The target is an acyloxyacyl hydrolase from Siphonobacter, possibly just one domain of it.

Target sequence (its residues carry no prefix below): MKTLLRSLLCPAFVWAGSAMGQNQPLTNTHKYVGLTIERSLKSGYKLDQDYDYHATLFELNYEKPISSIVKNNIAVNLLIQPQFNWATYRDWKVEQYQDTWEAGINAGVVFHAYLDESSTRTYITISGSSGPHFIDDTPVRQASGFIFCNNIRFGFHYPITRNFNAEVRMGIRHLSNAGLVMPNYGIDNIFVGLKLDILMNPESE

Starting antibody Fv (heavy chain H:, light chain L:, each numbered sequentially): VH: EVQLLESGPGLVKPSQTLSLTCTVSGGPVLSRFSALSWIRQHPGKGLEWIGYIYYELLPVYNPSLKSRVAMSVDTSKNQFSLTLSSVTAADTAVYYCARYVSEKGIRIIWGQGTLVTVSS VL: DIQMTQSPSSLSASVGDRVTIACRASQSIRSSLNWYQQKPGKAPKLLIYAASKLQSGVPSRFSGSGSGTDFTLTISSVRPEDFATYFCQQFRNPTFTFGQGTKVDIK

This is the structural model for those sequences.
């Protein structure tokens, strides 16, 4: 019974531990392409928030190393994230939810914090990204049209197969136009999501 | 049963500042999913919105009036105020305060309106 | 800024007539449009919100239609209490704009 449980729980941990026990330093060489779907959990941060904006994000992801060096079990990659998103919202003018959409592209950085020195595919992520978007319609607090999308995400990345990985993540998103058109109080959301990605260069040094 | 009552001078001289106050009774002046606005109607003409305050956000003004208009809320007196500077005869109108509420159905509550005449 | 144009400026109708009032926006406002009725000496009254939704307590003879830039208020069979001035109002962020009004008089 203990052997079977170890077999079910352990294949990545045993393999990773054994490899890193051979004094090979981690390197950051993988490029990733993936698809993320995220869903908003909450509008704003107040319990009595004065608007509701609820979105589903469809994101393509590209990651490439900024440096191949892993320092203190941390690696840094470039992020590129084109998105097309569906949303519904309501504000004070009507009770009914109204449909809207957003589209744009974000760029930023992601930090991989490796949980085990023997694995380059099991890690925690912390990322920040921003970019230009267009938003079709908005609650009264935020002018529609051109907008900046600003993101912080926190996630757990885990290998599923040799080249295929999954990441569960959550974080915050802030939409605003930096004061270019008023009103600009912003649209804030907490998101959760699932990313599925593949290694573009799995046999890389 | 929220009620709105406009008050202020009925006559203002050109170049002076027009000041109006809307007193809210039967409920708080600020609430979620509600906005307070000033709207005016020139003699024999249509309606022109002046601006609104949604809950605790900063005022949004009609761009054509933005340089001359200010609106504020005094929660201790339960009042909503309008000032319009450098008035001319073109500012002669009936001024309404209104409250738009979208919680538990749509309701718009209007004051009775107050005529303000700008004349020497 | 978004300009709202109503047509006609005035019209005459007999009791029982079908009345149609048009409102055109200078750019798309999707369905962010309200219709108001105003009688002399009184504040306006909301009839239709979000282009087509009937306000509580408003008779079913009133209806609204349209989206984008072209909108219509229809009174299917005019009654004596319907002789008034009608305004459209856009509420697409960030500003509001009223149309100039349409006066409906008895023929």
């Amino acid at each position: 019974m203990k052997t079977l449980l170890r077999s079910l729980l352990c294949p990545a941990f045993v393999w990773a531990g054994s490899a890193m026990g051979q004094n090979q330093p981690l390197t950051n060489t993988h490029k990733y392409v993936g698809l993320t779907i995220e869903r908003s959990l909450k509008s704003g941060y107040k319990l009595d928030q004065d608007y509701d904006y609820h979105a589903t994000l469809f994101e393509l992801n590209y990651e490439k190393p900024i440096s191949s060096i892993v320092k203190n079990n941390i690696a840094v990659n470039l992020l590129i994230q084109p998105q097309f998103n569906w949303a519904t919202y309501r504000d004070w003018k009507v009770e009914q939810y109204q449909d809207t959409w957003e589209a744009g592209i974000n760029a930023g950085v992601v930090f991989h914090a490796y949980l085990d020195e023997s694995s380059t595919r099991t890690y925690i992520t912390i990322s920040g990204s921003s970019g230009p978007h267009f938003i079709d319609d908005t609650p009264v607090r935020q002018a529609s049209g051109f907008i900046f999308c600003n993101n912080i995400r926190f996630g757990f990345h885990y290998p599923i197969t040799r080249n295929f990985n999954a990441e569960v993540r959550m974080g915050i998103r802030h939409l605003s136009n930096a004061g270019l058109v008023m009103p600009n109080y912003g649209i804030d959301n907490i998101f959760v999501g699932l990313k599925l990605d593949i290694l573009m260069n799995p046999e890389s040094e | 049963e929220v009620q709105l009552l406009e008050s202020g001078p009925g006559l203002v001289k050109p170049s002076q500042t027009l000041s109006l106050t809307c007193t809210v009774s039967g409920g708080p002046v600020l609430s979620r999913f509600s906005a307070l606005s000033w709207i005016r109607q020139h003699p024999g003409k249509g309606l022109e919105w002046i601006g609104y305050i949604y809950y605790e956000l900063l005022p949004v003004y009609n761009p054509s009036l933005k340089s001359r208009v200010a609106m504020s809320v005094d929660t201790s007196k339960n009042q909503f105020s309008l000032t319009l500077s450098s008035v001319t005869a073109a500012d002669t109108a009936v001024y309404y305060c209104a409250r738009y509420v979208s919680e538990k159905g749509i309701r718009i509550i209007w004051g009775q309106g107050t005529l303000v005449t700008v004349s020497s | 800024d978004i300009q709202m144009t109503q047509s006609p400026s005035s019209l005459s109708a007999s009791v029982g007539d079908r009345v149609t009032i048009a409102c055109r926006a200078s750019q798309s406002i999707r369905s962010s449009l309200n219709w108001y009725q105003q009688k002399p000496g009184k504040a306006p009254k909301l009839l239709i919100y979000a282009a087509s939704k009937l306000q509580s307590g408003v008779p079913s003879r009133f209806s609204g239609s349209g989206s984008g830039t072209d909108f219509t208020l229809t009174i299917s069979s005019v009654r004596p209490e319907d002789f008034a001035t009608y305004f459209c109002q856009q509420f697409r962020n960030p500003t509001f704009t009223f149309g100039q009004g349409t006066k409906v008089d008895i023929k």

All structures and outcomes here are model predictions, not experimental results.

## Round 1

With H:leucine 58 to tryptophan, H:tyrosine 100 to valine and L:phenylalanine 96 to tyrosine in place, the binder is predicted to underperform the parent sequence. In the parent, H:Leu58 lies against Tyr185, while H:Tyr100 and L:Phe96 both touch Trp92 and Lys93. Valine cannot make the hydrogen bond from H:Tyr100 to the Lys93 backbone. That may matter, but the variant has no reliable pose to check.

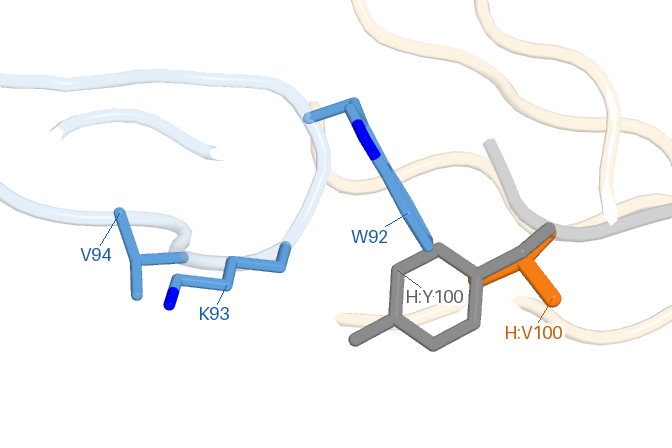
H:Tyr100 to valine near Trp92, Lys93 and Val94, with the old side chain gray, the new one orange and target residues blue. Each close-up shows one of several predicted models, with close polar atoms joined by dashes; the text follows the consensus of the predictions, so the two can differ.

## Round 2

Here the binder carries H:phenylalanine 33 to histidine and H:alanine 35 to leucine, and it trails the parent sequence in predicted binding. Both CDR-H1 positions originally contact Trp92, and H:Phe33 also meets Arg90. Histidine is more polar and leucine may crowd the tryptophan, though the new placement is uncertain.

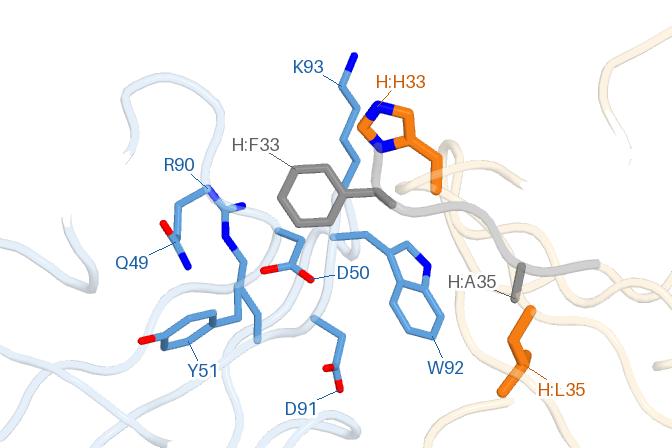
H:Phe33 to histidine and H:Ala35 to leucine near Arg90 and Trp92.

## Round 3

With H:arginine 32 to phenylalanine and H:alanine 35 to valine, the modelled interaction is undermined. H:Arg32 rests on Asp48 and hydrogen-bonds to the Gln49 backbone. Phenylalanine offers this acidic loop neither charge nor a side-chain donor, and valine adds bulk beside Trp92. Without a dependable pose, either could be responsible.

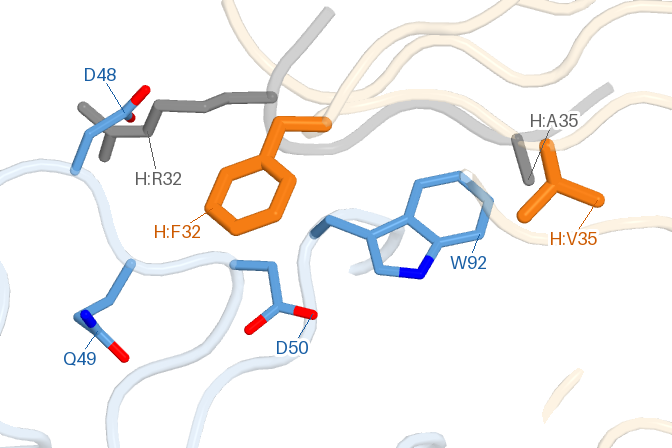
H:Arg32 to phenylalanine and H:Ala35 to valine near Asp48, Gln49 and Trp92.

## Round 4

It would seem that H:arginine 32 to lysine, L:lysine 53 to asparagine and L:asparagine 93 to serine leave predicted affinity about where it was. H:Lys32 shifts to Asp50, keeping a positive charge by the acidic loop. L:Asn53 only grazes Gln96, and L:Ser93 gives up Val140, suggesting those light-chain contacts contribute little. The parent sequence stays.

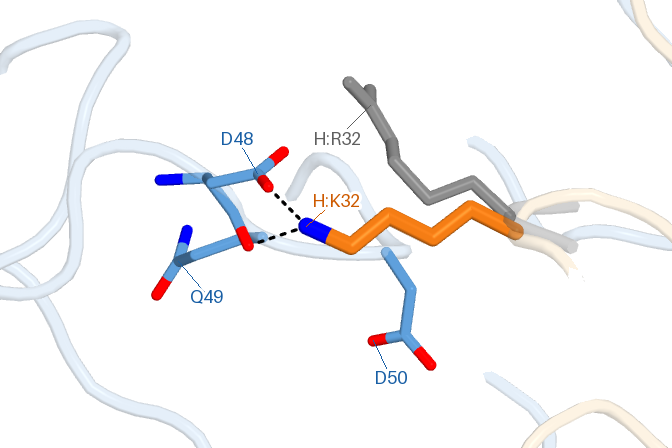
H:Arg32 to lysine near Asp48, Gln49 and Asp50.

## Round 5

Predicted affinity for the variant with H:arginine 32 to tryptophan and H:serine 34 to tyrosine goes down. An aromatic again displaces the positive charge beside Asp48, and a large ring replaces a serine with no steady target contact. Lost charge or crowding is plausible, but the model cannot place this binder convincingly.

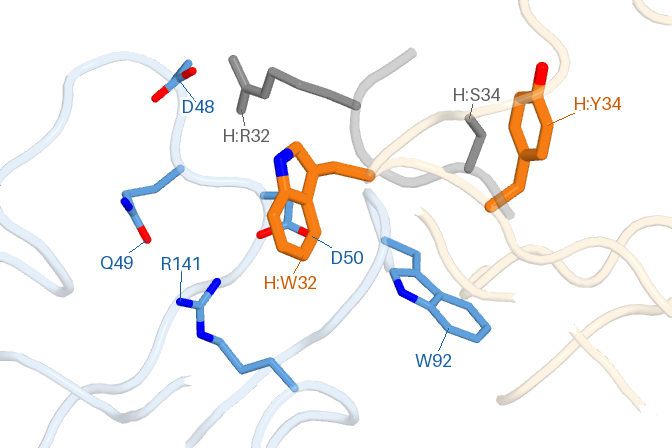
H:Arg32 to tryptophan and H:Ser34 to tyrosine near Asp48, Asp50 and Trp92.

## Round 6

With H:tyrosine 52 to phenylalanine, H:serine 102 to lysine and L:phenylalanine 96 to leucine in place, the binder is expected to bind less well than the parent sequence. H:Tyr52 and L:Phe96 both flank Trp92. H:Ser102, in CDR-H3, hydrogen-bonds with Arg90 and the Trp92 backbone, so a long cation there may fit poorly near Arg90 and Lys93. No trustworthy pose confirms this.

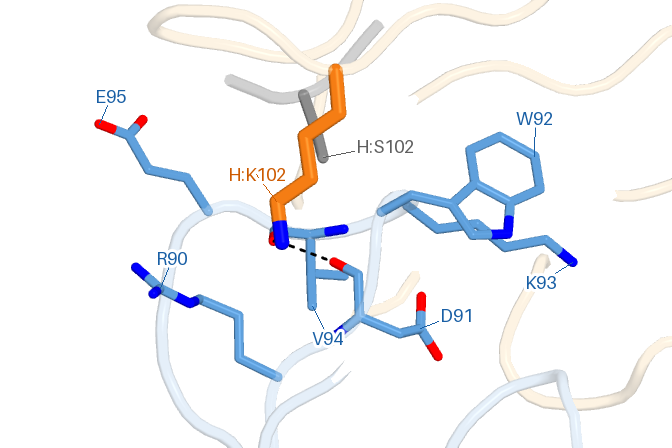
H:Ser102 to lysine beside the target stretch from Arg90 to Glu95.

## Round 7

This binder carries H:tyrosine 54 to leucine, H:glutamate 56 to glutamine and L:tyrosine 49 to aspartate, and it roughly matches the parent sequence in predicted binding. H:Leu54 keeps Trp92 and Val140 but loses Asp50, while H:Gln56 gains a hydrogen bond to Asp48. The framework residue L:Asp49 puts negative charge near Glu95. Gains and losses may cancel, and nothing is carried forward.

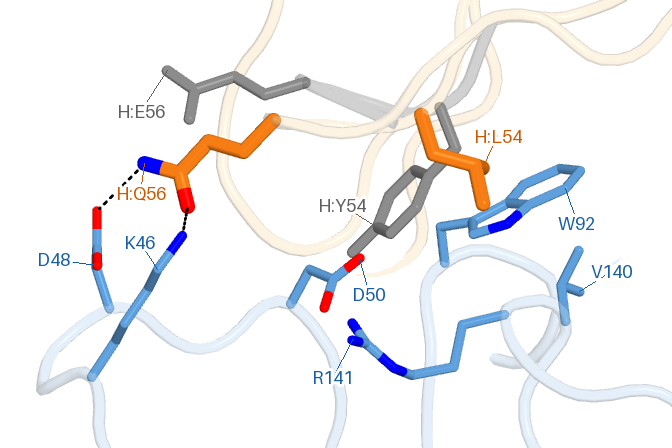
H:Tyr54 to leucine and H:Glu56 to glutamine near Asp48, Asp50, Trp92 and Val140.

## Round 8

With H:tyrosine 54 to histidine and H:glutamate 103 to tyrosine, the computed interaction is essentially undisturbed. H:His54 still touches Trp92 and hydrogen-bonds to Asp50, though it loses Val140. H:Glu103 only brushes Glu95, and its replacement finds no lasting partner. Both positions look tolerant, and the parent sequence stands.

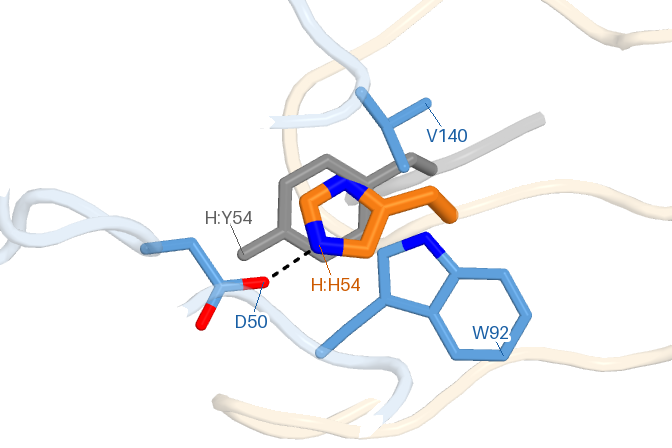
H:Tyr54 to histidine near Asp50, Trp92 and Val140.

## Round 9

It would seem that H:tyrosine 52 to arginine and L:phenylalanine 96 to tryptophan leave predicted affinity lower. Both original rings lie against Trp92. Arginine brings charge into that nonpolar contact and tryptophan needs more room, so either might disrupt it, although the resulting pose is unresolved.

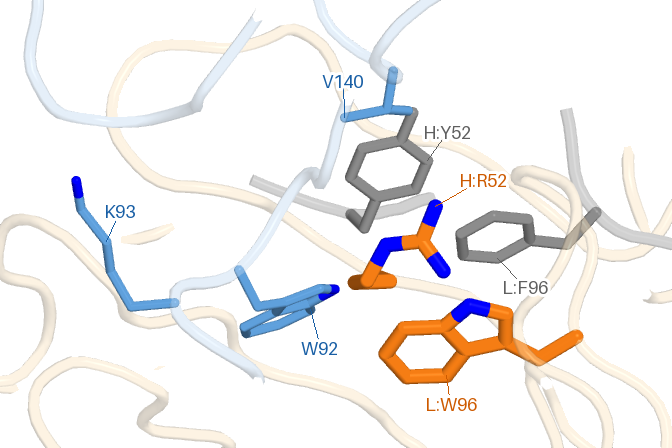
H:Tyr52 to arginine and L:Phe96 to tryptophan near Trp92, Lys93 and Val140.

## Round 10

Predicted affinity for the variant with H:arginine 32 to lysine, H:phenylalanine 33 to tyrosine and L:asparagine 93 to glycine stays about the same. H:Lys32 preserves the bond to the Gln49 backbone, H:Tyr33 keeps Arg90 but not Trp92, and L:Gly93 loses Val140. Conserving the charge and the ring seems sufficient. The starting design remains the parent sequence.

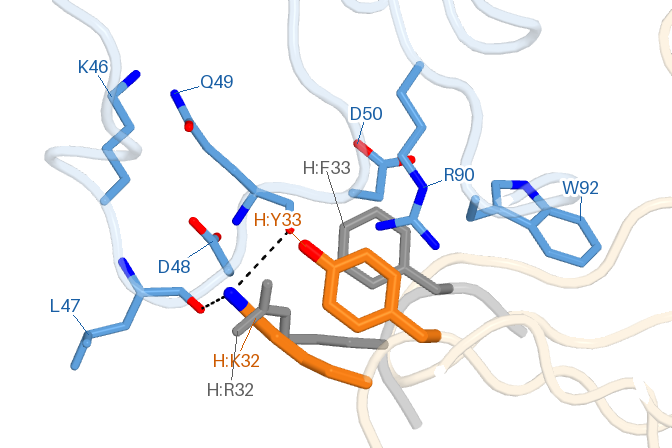
H:Phe33 to tyrosine and H:Arg32 to lysine near Gln49, Arg90 and Trp92.

## Round 11

With H:tyrosine 54 to leucine, L:phenylalanine 91 to tyrosine and L:threonine 95 to tyrosine in place, the binder is predicted to outbind the parent sequence by a wide margin. All three are carried forward.

L:Thr95 has no stable target contact, whereas L:Tyr95 reaches from CDR-L3 to lie on Pro183 and hydrogen-bond to the Met182 backbone. A ring tipped with a hydroxyl suits that mix of nonpolar surface and exposed backbone. H:Leu54 now sits against Trp92 and Arg141, and L:Tyr91 keeps Lys93 but loses its backbone hydrogen bond and Val94. Salt bridges also appear from H:Arg32 to Asp52 and from H:Glu56 to Arg141. The new L:Tyr95 contacts are an attractive explanation, but no variant isolates them.

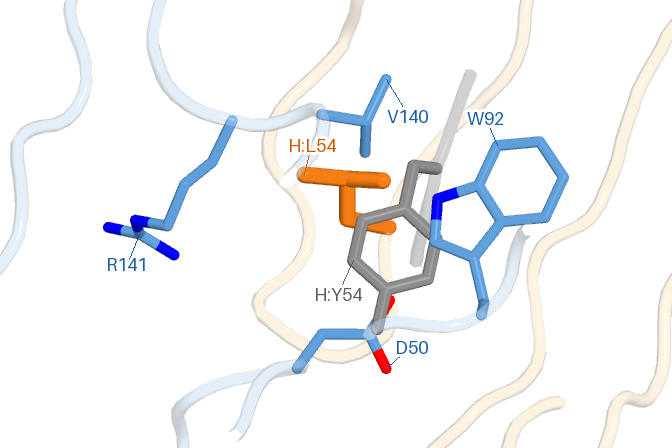
H:Tyr54 to leucine near Asp50, Trp92, Val140 and Arg141.

## Round 12

Next the binder carries H:alanine 35 to serine, H:glutamate 56 to glycine and H:leucine 58 to isoleucine, and it falls far below the parent sequence in predicted binding. H:Ser35 and H:Ile58 keep Trp92 and Tyr185 respectively, but glycine removes the salt bridge to Arg141. That loss, a looser CDR-H2 or a hydroxyl beside Trp92 could each contribute.

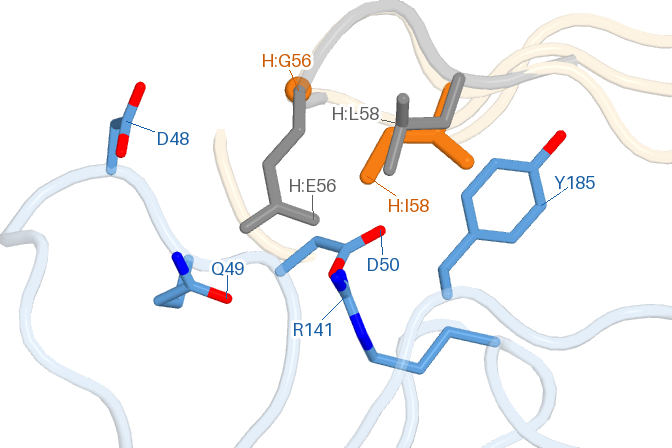
H:Glu56 to glycine and H:Leu58 to isoleucine near Asp50, Arg141 and Tyr185.

## Round 13

With H:lysine 104 to aspartate and L:phenylalanine 96 to leucine, the modelled interaction is reinforced, and this becomes the parent sequence. Neither residue at H:104 holds a steady target contact, and L:Leu96 touches Trp92 as phenylalanine does. Two other contacts with Trp92 disappear, so the contacts do not explain the gain. The same leucine appears in round 6, which suggests that its companions or the earlier background caused that drop.

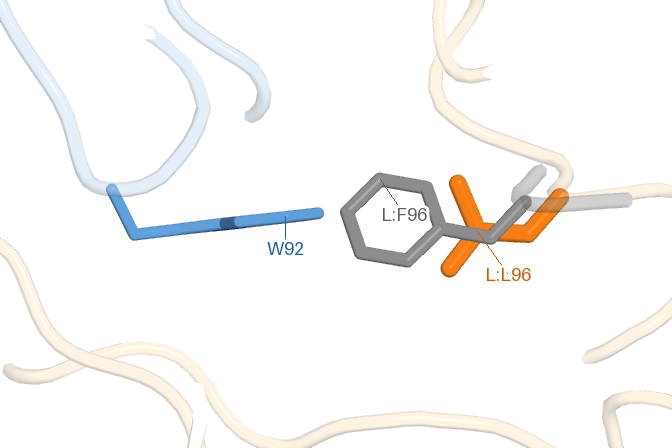
L:Phe96 to leucine beside Trp92.

## Round 14

It would seem that H:phenylalanine 33 to lysine, H:valine 60 to threonine and H:serine 102 to glycine leave predicted affinity much lower. In the parent sequence, H:Phe33 spans Asp52, Arg90 and Asp91, H:Val60 touches Pro183, and H:Ser102 bonds to Arg90 and the Val94 backbone. The variant sheds a ring, a nonpolar contact and a well-placed hydroxyl at once, and it has no credible pose to separate their effects.

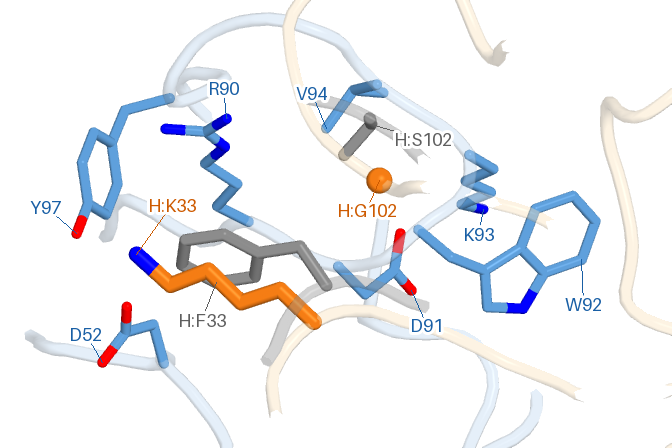
H:Phe33 to lysine and H:Ser102 to glycine, laid onto the parent's pose, near Asp52, Arg90, Trp92 and Val94.

## Round 15

Predicted affinity for the variant with H:leucine 30 to isoleucine, H:tyrosine 55 to glycine and H:valine 60 to isoleucine goes up, and all three are kept. H:30 stays off the target, while H:Ile60 offers Pro183 a slightly larger nonpolar group. H:Gly55 nearly lets go of Asp50, which H:Leu54 picks up, and H:Phe33 gains a backbone-to-backbone hydrogen bond with Gln49. Removing the tyrosine may let these loops settle. The H:Glu56 salt bridge vanishes too, so its loss alone is a doubtful explanation for round 12.

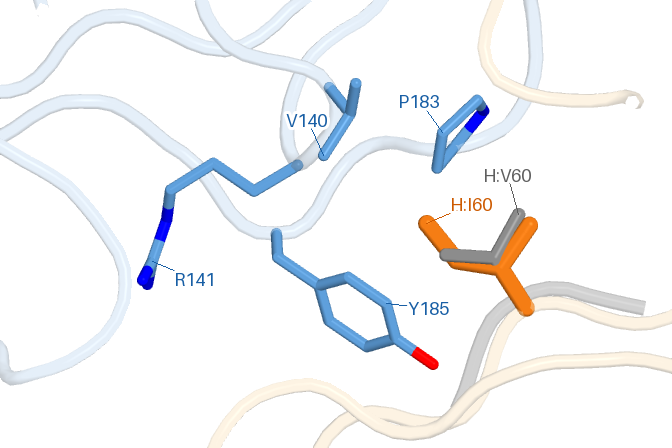
H:Val60 to isoleucine near Val140, Arg141, Pro183 and Tyr185.

## Round 16

With H:leucine 54 to tyrosine and H:proline 59 to leucine in place, the binder is predicted to underperform the parent sequence by a large margin. H:Tyr54 keeps Asp50, Val140 and Arg141, adding Trp92 and a bond to the Arg141 backbone. H:Leu59 retains the backbone bond to Tyr185. However, H:Phe33 loses Gln49 and Asp52, and H:Ser102 loses a bond to Arg90. The bigger ring or the loss of proline's rigidity may shift the fit, despite the extra local contacts.

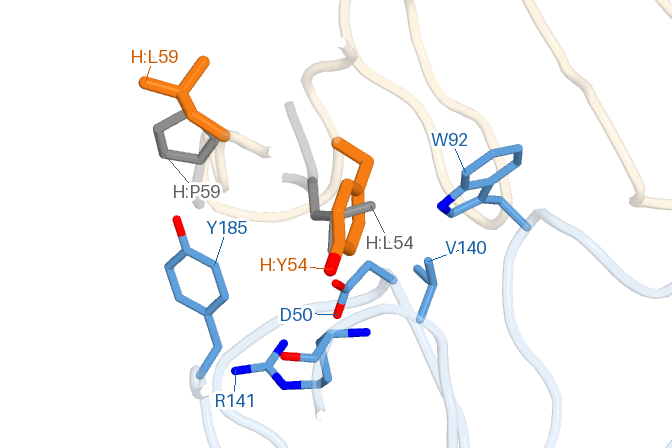
H:Leu54 to tyrosine and H:Pro59 to leucine near Asp50, Trp92, Arg141 and Tyr185.

## What the predictions favor

The best design comes from round 15 and combines the substitutions of rounds 11, 13 and 15. It has a confidently modelled interface and is predicted to bind far better than the start.

Final sequence: VH: EVQLLESGPGLVKPSQTLSLTCTVSGGPVISRFSALSWIRQHPGKGLEWIGYILGELLPIYNPSLKSRVAMSVDTSKNQFSLTLSSVTAADTAVYYCARYVSEDGIRIIWGQGTLVTVSS VL: DIQMTQSPSSLSASVGDRVTIACRASQSIRSSLNWYQQKPGKAPKLLIYAASKLQSGVPSRFSGSGSGTDFTLTISSVRPEDFATYFCQQYRNPYLTFGQGTKVDIK

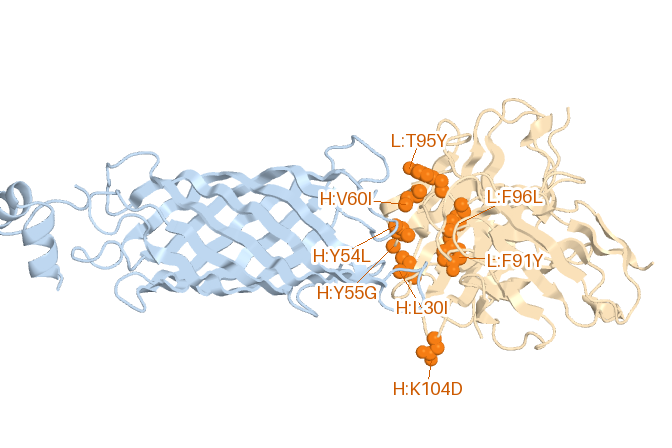
The final complex, with the target pale blue, the binder pale orange and side chains that differ from the start as orange spheres.

Since substitutions always come in groups, the preferences at single positions are inferences. The predictions favor surrounding Trp92 with uncharged side chains: small H:Ala35 and H:Ser102, aromatic H:Tyr52, H:Tyr100 and L:Tyr91, and aliphatic L:Leu96. The acidic stretch from Asp48 to Asp52 suits arginine or lysine at H:32, next to a phenylalanine or tyrosine at H:33 that reaches Arg90.

The patch formed by Met182, Pro183 and Tyr185 favors L:Tyr95 together with nonpolar H:Leu58, H:Pro59 and H:Ile60. Nearby, H:Leu54 covers Asp50, Val140 and Arg141. Around the edge, L:Lys53, L:Arg30 and L:Arg92 pair with Glu95, Asp136 and Asp137 respectively.

The predictions argue against aromatics at H:32, larger or polar residues at H:35, charge at H:33 or H:52, and replacing H:Pro59, H:Tyr100 or H:Ser102.